Researcher: The target is a DUF86 domain-containing protein from Thermococcus.

Target sequence: MKVRELLEILDETIAAVRIAIVSNQQRALESPHTSYEFTQRAIELQEDLDDLLKARDLLTRLDPEDDVENHFSREELEKFLKLLELLQKADAHAY

Starting antibody Fv: VH: EVQLVESGGGLVKPGGSLKLSCAASGFTFSSSWMSWVRQTPEKRLEWVAMINRDGSNKYYPDSVKGRFTISRDNAKNTLYLQMSSLRSEDTAMYYCARGKRLQGFDYWGQGTLVTVSA VL: DIQMTQSPASQSASLGESVTITCLASQTVGEILAWYQQKPGKSPQLLIYAASLLQDGVPSRFSGSGSGTKFSFKISSLQAEDFVSYYCQQSNSYPYTFGGGTKLEIK

Folding the sequences together gives this model.
Amino acid sequence: MKVRELLEILDETIAAVRIAIVSNQQRALESPHTSYEFTQRAIELQEDLDDLLKARDLLTRLDPEDDVENHFSREELEKFLKLLELLQKADAHAY
Amino acid sequence: EVQLVESGGGLVKPGGSLKLSCAASGFTFSSSWMSWVRQTPEKRLEWVAMINRDGSNKYYPDSVKGRFTISRDNAKNTLYLQMSSLRSEDTAMYYCARGKRLQGFDYWGQGTLVTVSA
Amino acid sequence: DIQMTQSPASQSASLGESVTITCLASQTVGEILAWYQQKPGKSPQLLIYAASLLQDGVPSRFSGSGSGTKFSFKISSLQAEDFVSYYCQQSNSYPYTFGGGTKLEIK
Repeated sequence: MKVRELLEILDETIAAVRIAIVSNQQRALESPHTSYEFTQRAIELQEDLDDLLKARDLLTRLDPEDDVENHFSREELEKFLKLLELLQKADAHAY
Repeated sequence: EVQLVESGGGLVKPGGSLKLSCAASGFTFSSSWMSWVRQTPEKRLEWVAMINRDGSNKYYPDSVKGRFTISRDNAKNTLYLQMSSLRSEDTAMYYCARGKRLQGFDYWGQGTLVTVSA
Repeated sequence: DIQMTQSPASQSASLGESVTITCLASQTVGEILAWYQQKPGKSPQLLIYAASLLQDGVPSRFSGSGSGTKFSFKISSLQAEDFVSYYCQQSNSYPYTFGGGTKLEIK
């Protein structure tokens, strides 16, 4: 896997998280009885977004054609990709 | 390397108050979500509070909401739990734990015992 | 609240055997489920998060699987130190909730 390919997956995840933040913020305004839960979810997602942006900043300093495994173990990469997948899916299922 | 050390537990009467502390070291405390988790004498684990990185957001289950307050002092690397209106069912070992939603609680302190008895 | 039903509550096994512990969630938790080990007199320790990912330093004889409402935790080739208690925990939705625990005893 090339660094540019991992960045593509990361950017897709960042976009999904940004949408989920706005969705939960809007649901909090529309649903006074459950606004606490939607507000909590949006704050969690914002902090997740901050972490994704830090990871993006680190990855953009690498050669986009370099192999990701030159910088991360196979295990680390697999764990990171799984967490990105969960962020894309878990936020869709939250509401 | 990572260390979490709880203190402040003890014996209190019902209706009393107690403040727990958790001293953190070996990691960037201000970048971590922190929780309190208790274990009852029956060995049930119950999450009782969570706080985000800067302390702007705090979360509680209904069983303790309005009675317990989580707080943090990032300058002192310390997490707190203010407990009030204590009941006998609050008797438990109280653990300080680090962790976020997707990654679980990856480090726990040794616990501090709170006993609520007449 | 999401109720986690953990089974069995206790299990006997011999060294070198394999065991499976199950957690059922009352609502879907996606894959956002963790497994903890607790030795007597000690705090819980994270073994598995995100249903199937091993925490750093955890032996590969521990594994987890499942999604939605049904989750399994397996210990292959049981070692003497494995005969302790295990808990599942969901963190998909507030409040976070734990299973009732499983005590693993040597036969």

Modeller: Every structure and every verdict on binding here comes from prediction, not measurement.

Researcher: Numbering each chain sequentially, what does light L53I do in CDR-L2?

Modeller: Predicted binding is about the same, so the parent stays. Leucine rests against target K79 and K82, whereas isoleucine reaches only K82. The backbone hydrogen bond from heavy K58 to target Y36 also disappears, at no evident cost.

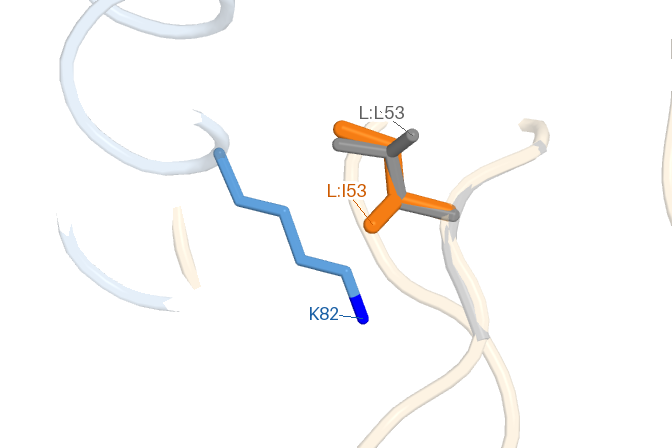
Light L53I near target K82, with the old binder laid onto the new pose, the old side chain gray, the new one orange and the target's residues blue. Dashes in these pictures mark polar contacts in a single prediction; the description keeps to bonds found in a majority of the models.

Researcher: What about heavy K58R/light D56S, in CDR-H2 and CDR-L2?

Modeller: Expected affinity hardly moves, and neither mutation is kept. Heavy position 58 bonds to target Y36 through its backbone, which arginine can do equally well. Light S56 trades a salt bridge with target K79 for hydrogen bonds to E75 and K79, while light Y94 gains contact with target Y36.

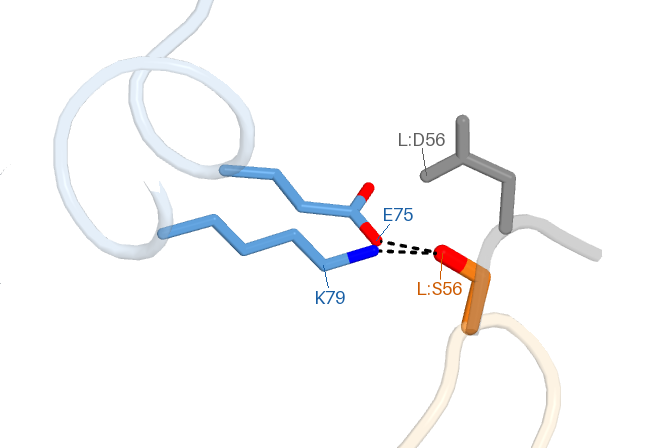
Light D56S with target E75 and K79.

Researcher: How does heavy R53Y fare in CDR-H2?

Modeller: It is expected to hurt. Arginine lies along target E47 and forms salt bridges with E47 and D51, acids a helical turn apart. Tyrosine finds no lasting contact, and heavy R101 stops leaning on target R41. This acidic patch probably favors a flexible, positive side chain.

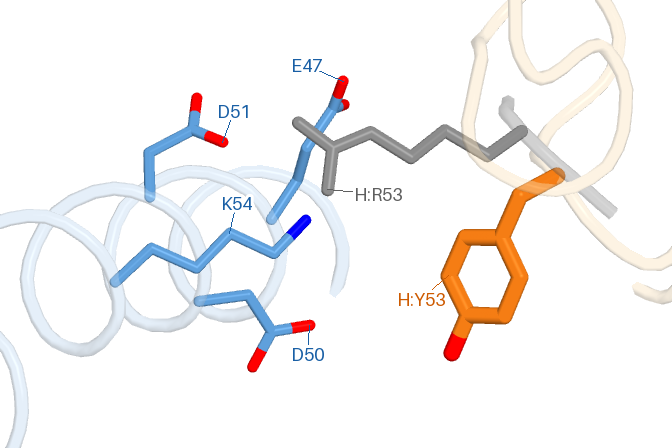
Heavy R53Y with target E47, D50, D51 and K54.

Researcher: And glutamine there, heavy R53Q?

Modeller: That is also a predicted loss. Glutamine still touches target E47 and hydrogen-bonds to it, but the salt bridges are gone, suggesting that a neutral polar group cannot replace the charge. Light E31 also ends up near the similarly charged target E85.

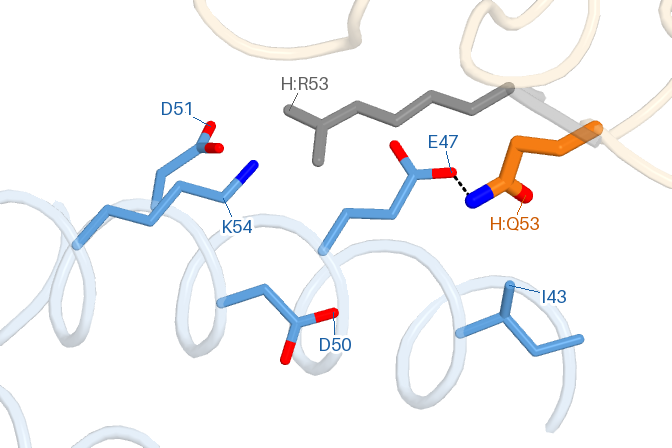
Heavy R53Q with target I43, E47, D50, D51 and K54.

Researcher: What happens with heavy R53Y/light E31Q, which brings in CDR-L1?

Modeller: This mutant is a poorer predicted binder, though its pose is too uncertain to describe new contacts. In the parent, heavy R53 pairs with target E47 and D51, while light E31 pairs with target K82 and touches L86. Removing those charges may explain the result, but the share due to light E31Q is unknown.

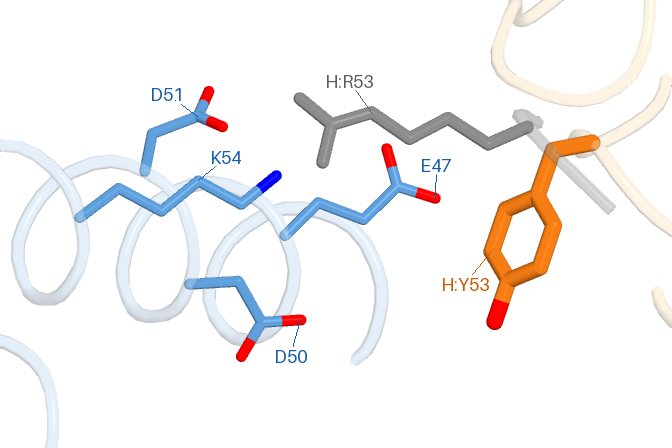
Heavy R53Y alongside target E47, D50, D51 and K54.

Researcher: What does heavy N57T do in CDR-H2?

Modeller: It is expected to enhance affinity, and this mutant becomes the parent. Asparagine sits against target I43, while threonine meets Q40 in a shifted pose. The heavy K58 backbone gains a hydrogen bond to target Q40, and heavy Y59 bonds to target E44, although light E31 approaches the like charge of target E85. The small, branched side chain may let the loop settle better against the helix.

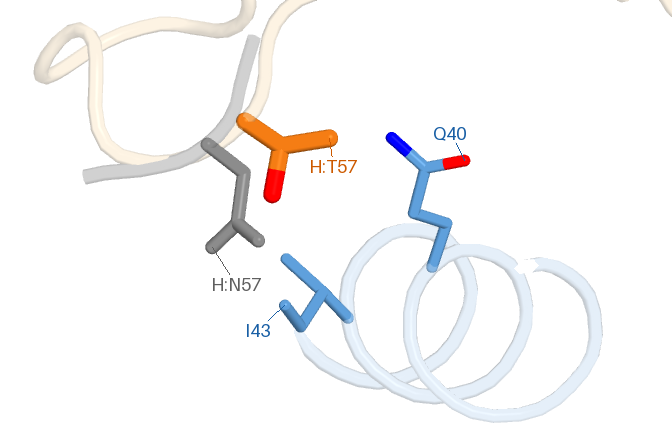
Heavy N57T with target Q40 and I43.

Researcher: On that parent, what about heavy R53K/light Y49D, in CDR-H2 and the light framework?

Modeller: Predicted binding is far weaker. Lysine keeps the salt bridge to target D51 and still touches E47, but no longer pairs with its charge. Light Y49 only grazes target K79, and aspartate there holds no contact. Light A50 meets target K82, but backbone hydrogen bonds vanish from heavy K58 to target Q40 and from light L54 to target K79. Either mutation, or both, could be responsible.

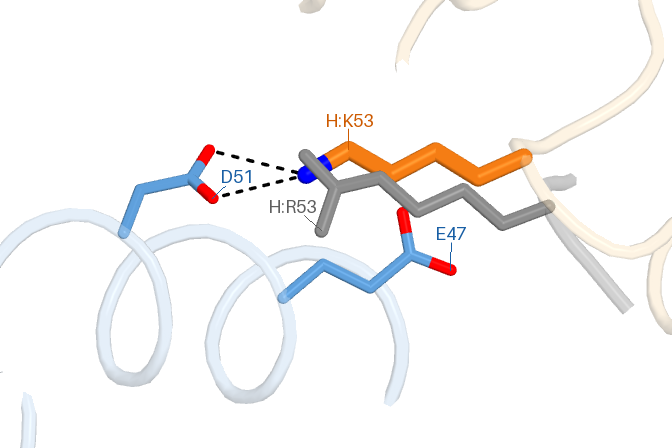
Heavy R53K with target E47 and D51.

Researcher: And heavy W33R/light I32Y, in CDR-H1 and CDR-L1?

Modeller: The prediction is essentially unchanged, so the parent stands. Tryptophan covers target E44 and E47 and hydrogen-bonds to E47. Arginine touches E44, bonds to its backbone and forms salt bridges with E47 and D48. However, heavy R53 loses its bridge to target E47 and heavy K100 its bridge to target D48, so the new charge seems merely to take over existing partners. Light Y32 only brushes target L86, where isoleucine sits more snugly.

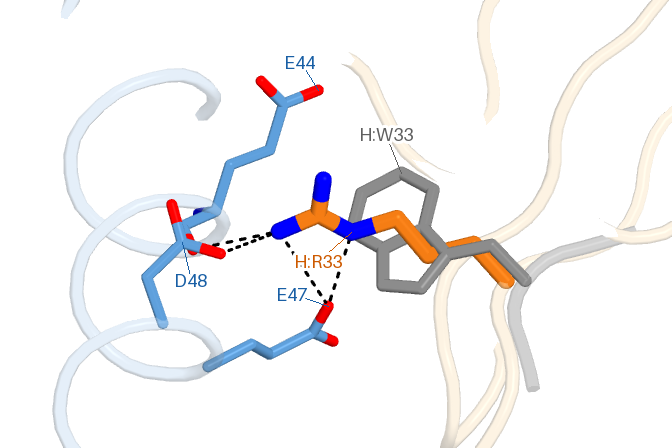
Heavy W33R with target E44, E47 and D48.

Researcher: How does heavy K58D/L102G come out, spanning CDR-H2 and CDR-H3?

Modeller: The pair is expected to reduce affinity. Heavy D58 preserves the backbone hydrogen bonds to target Y36 and Q40, but glycine gives up leucine's contact with target L83 and L87. Losing that hydrophobic cover is a plausible cause, though the charge reversal at heavy 58 may contribute.

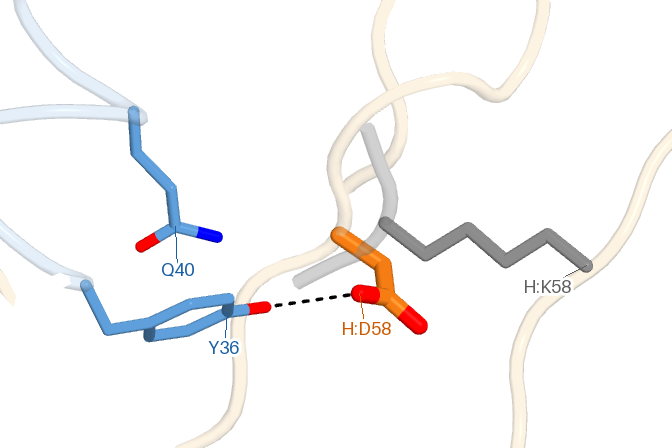
Heavy K58D with target Y36 and Q40.

Researcher: What about heavy T57V/light S52D, in CDR-H2 and CDR-L2?

Modeller: This is a predicted gain, and both mutations pass into the new parent. Valine replaces threonine's hydroxyl with a methyl and touches target I43 as well as Q40. Light S52 has no stable partner, whereas aspartate forms a salt bridge with target K82. The light A50 backbone also bonds to that lysine, while light E31 loses a bridge to target K89. Both mutations look chemically suitable, but their contributions cannot be separated.

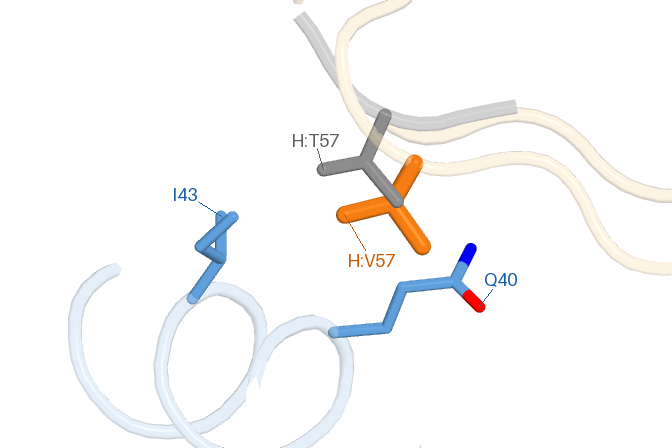
Heavy T57V with target Q40 and I43.

Researcher: What follows from heavy Y59A/K100Y, in CDR-H2 and CDR-H3?

Modeller: Predicted binding is weaker. Alanine loses the tyrosine ring's contact with target Q40, and heavy Y100 offers target D48 a hydrogen bond in place of lysine's salt bridge. New contacts from light I32 to target L86 and light Y94 to target E44 apparently do not compensate.

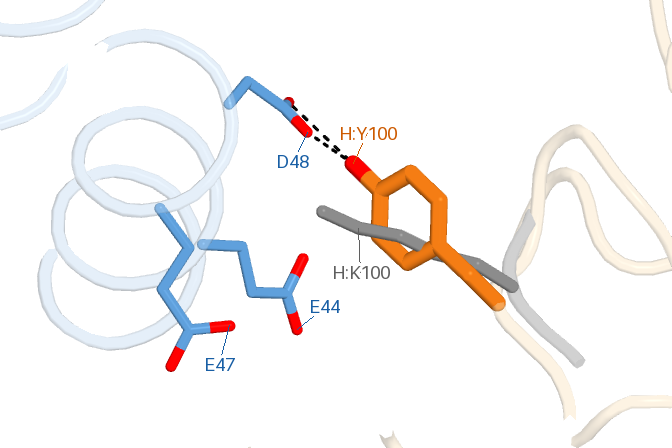
Heavy K100Y with target E44, E47 and D48.

Researcher: And heavy K58Y/light L53D, in CDR-H2 and CDR-L2?

Modeller: That gives a large predicted loss. The pose moves, the backbone bond from heavy 58 switches from target Q40 to Y36, and light D53 touches target K82 but loses leucine's contact with K79. Heavy L102 and Q103 leave target L87 and L83, respectively, and light E31 loses its bridge to target K82. Neither mutation can be singled out, but the added acid forms no salt bridge despite the nearby lysines.

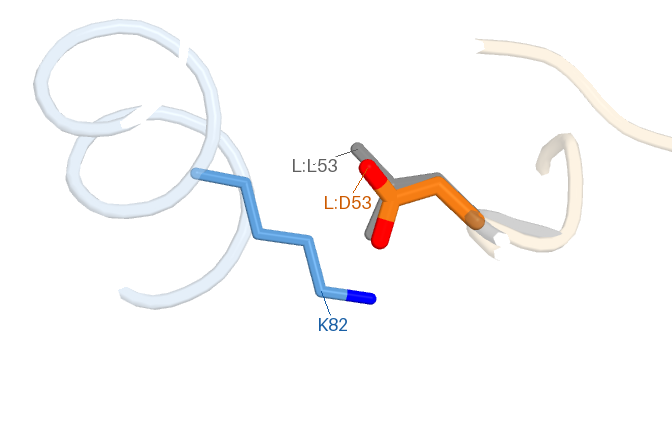
Light L53D near target K82, with the old binder laid onto the new pose.

Researcher: How about light L54Q, also in CDR-L2?

Modeller: It is expected neither to help nor to hurt, and is not carried forward. Leucine and glutamine both bond to target K79 through the backbone, which probably explains why the swap matters little.

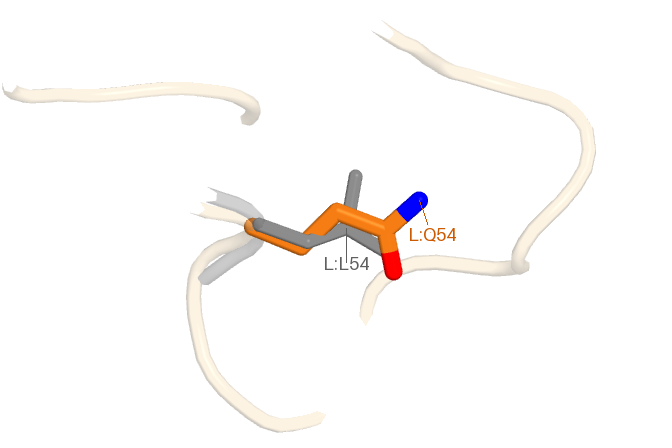
Light L54Q, with no target residue close enough to be drawn.

Researcher: What does light A50H do in the same loop?

Modeller: It is expected to reduce affinity sharply. Alanine's backbone bond to target K82 is lost, and histidine lies against L86 in an altered pose. Light E31 loses its bridge to target K82, while heavy L102 and Q103 come away from target L87 and L83. The larger ring probably cannot fit the parent's arrangement.

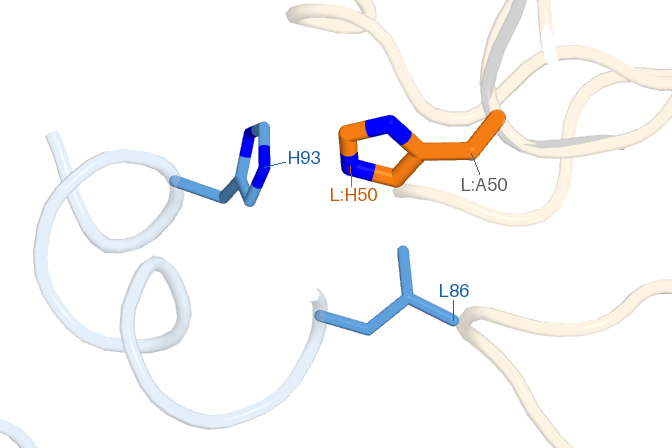
Light A50H near target L86 and H93, with the old binder laid onto the new pose.

Researcher: What about heavy R53Q/V57E, both in CDR-H2?

Modeller: The mutant is a much poorer predicted binder. Glutamine bonds to target D50 instead of bridging E47 and D51, and glutamate abandons valine's contacts with target Q40 and I43. The binder shifts, and heavy W33 and N52 lose their hydrogen bonds to target E47. Making this loop more negative probably suits the acidic helix poorly.

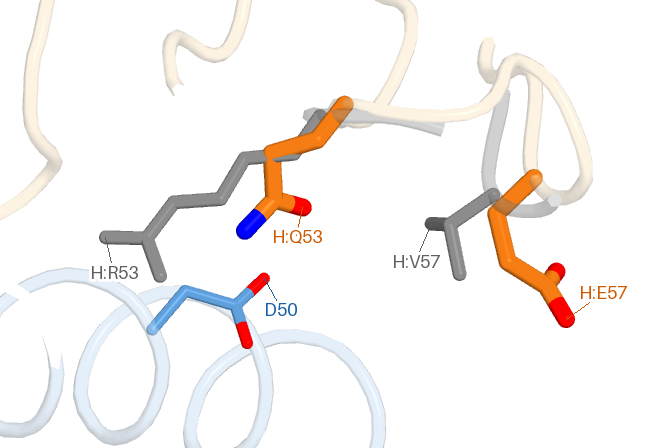
Heavy R53Q/V57E with target D50, the old binder laid onto the new pose.

Researcher: How does heavy L102D fare in CDR-H3?

Modeller: It is expected to hurt. Leucine nestles against target L86 and L87, while aspartate retains only L86. Heavy Q103 also loses target L83, and light A50 its backbone bond to target K82. A short, charged side chain seems ill suited to this leucine patch, consistent with the earlier mutant carrying glycine here.

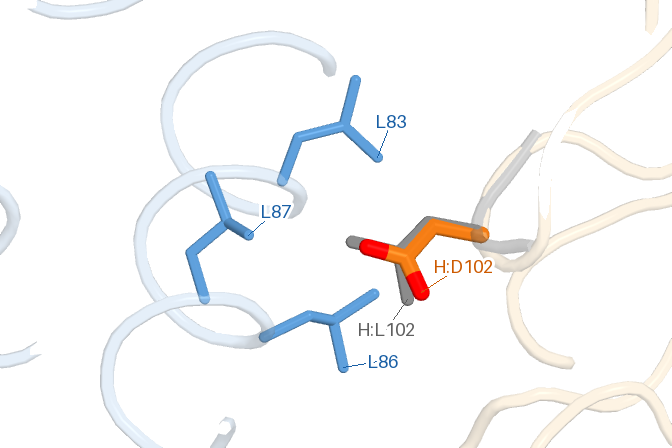
Heavy L102D with target L83, L86 and L87.

Researcher: And heavy R53Q/Q103F, in CDR-H2 and CDR-H3?

Modeller: The predicted loss is large. Heavy Q53 touches target E47 without arginine's salt bridges, and phenylalanine meets target L83, as heavy Q103 already does. Light L53 gains contact with target L83, but heavy L102 loses target L86 and light A50 its bond to target K82. Heavy R53Q alone is expected to hurt on an earlier parent, so it probably contributes, while phenylalanine's share is unclear.

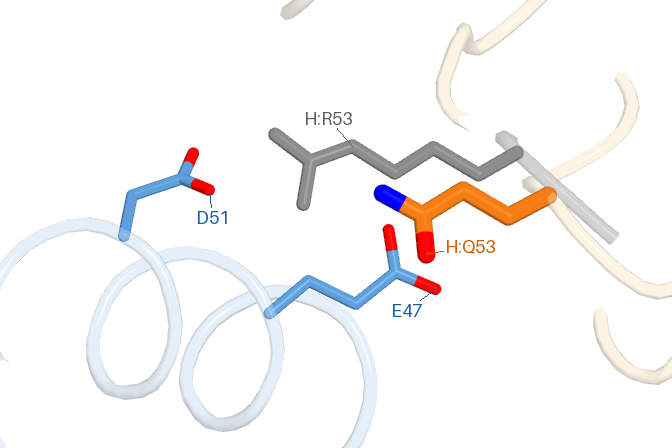
Heavy R53Q with target E47 and D51.

Researcher: Which design is best overall?

Modeller: The one carrying heavy N57V/light S52D, reached by way of heavy N57T. Its predicted binding is far stronger than the starting antibody's, and its interface is modelled with confidence.

Final sequence: VH: EVQLVESGGGLVKPGGSLKLSCAASGFTFSSSWMSWVRQTPEKRLEWVAMINRDGSVKYYPDSVKGRFTISRDNAKNTLYLQMSSLRSEDTAMYYCARGKRLQGFDYWGQGTLVTVSA VL: DIQMTQSPASQSASLGESVTITCLASQTVGEILAWYQQKPGKSPQLLIYAADLLQDGVPSRFSGSGSGTKFSFKISSLQAEDFVSYYCQQSNSYPYTFGGGTKLEIK

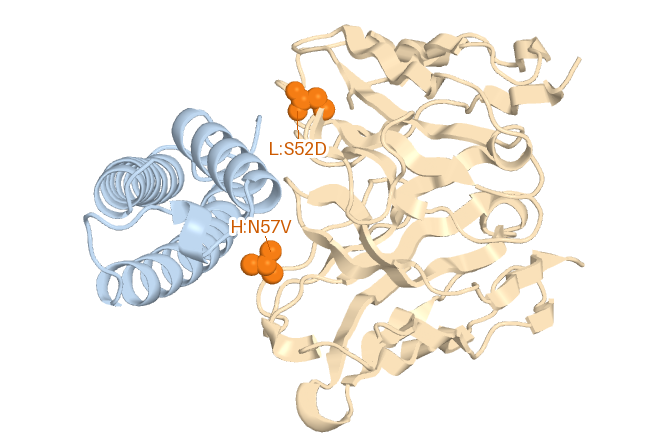
The whole final complex, with the target pale blue, the binder pale orange and the side chains that differ from the start as orange spheres.

Researcher: What does this target want from a binder?

Modeller: The predictions favor positive charge facing its acidic helix, with heavy R53 at target E47 and D51, and heavy K100 at target D48. Heavy W33 and N52 add hydrogen bonds to target E47. The case for arginine at heavy 53 is clearest, since single mutations isolate it. Beside target Q40 and I43, the preference is for a small, branched residue at heavy 57, valine in the best design, with heavy Y59 alongside.

At target L86 and L87, the predictions favor a hydrophobic side chain such as heavy L102, while heavy Q103 covers target L83. Around target K82 they favor acids at light 31 and 52, a small residue at light 50 and a nonpolar one at light 53, though of these only the preference at light 50 rests on a mutation made alone. Heavy 58 and light 54 bond through their backbones and tolerate at least some substitution.

The changes to avoid, by these predictions, are neutralizing heavy R53, putting bulk at light 50 and stripping the hydrophobic side chain from heavy 102. Acids at heavy 57, light 49 and light 53 are also suspect, each appearing in a double mutant with a large predicted loss.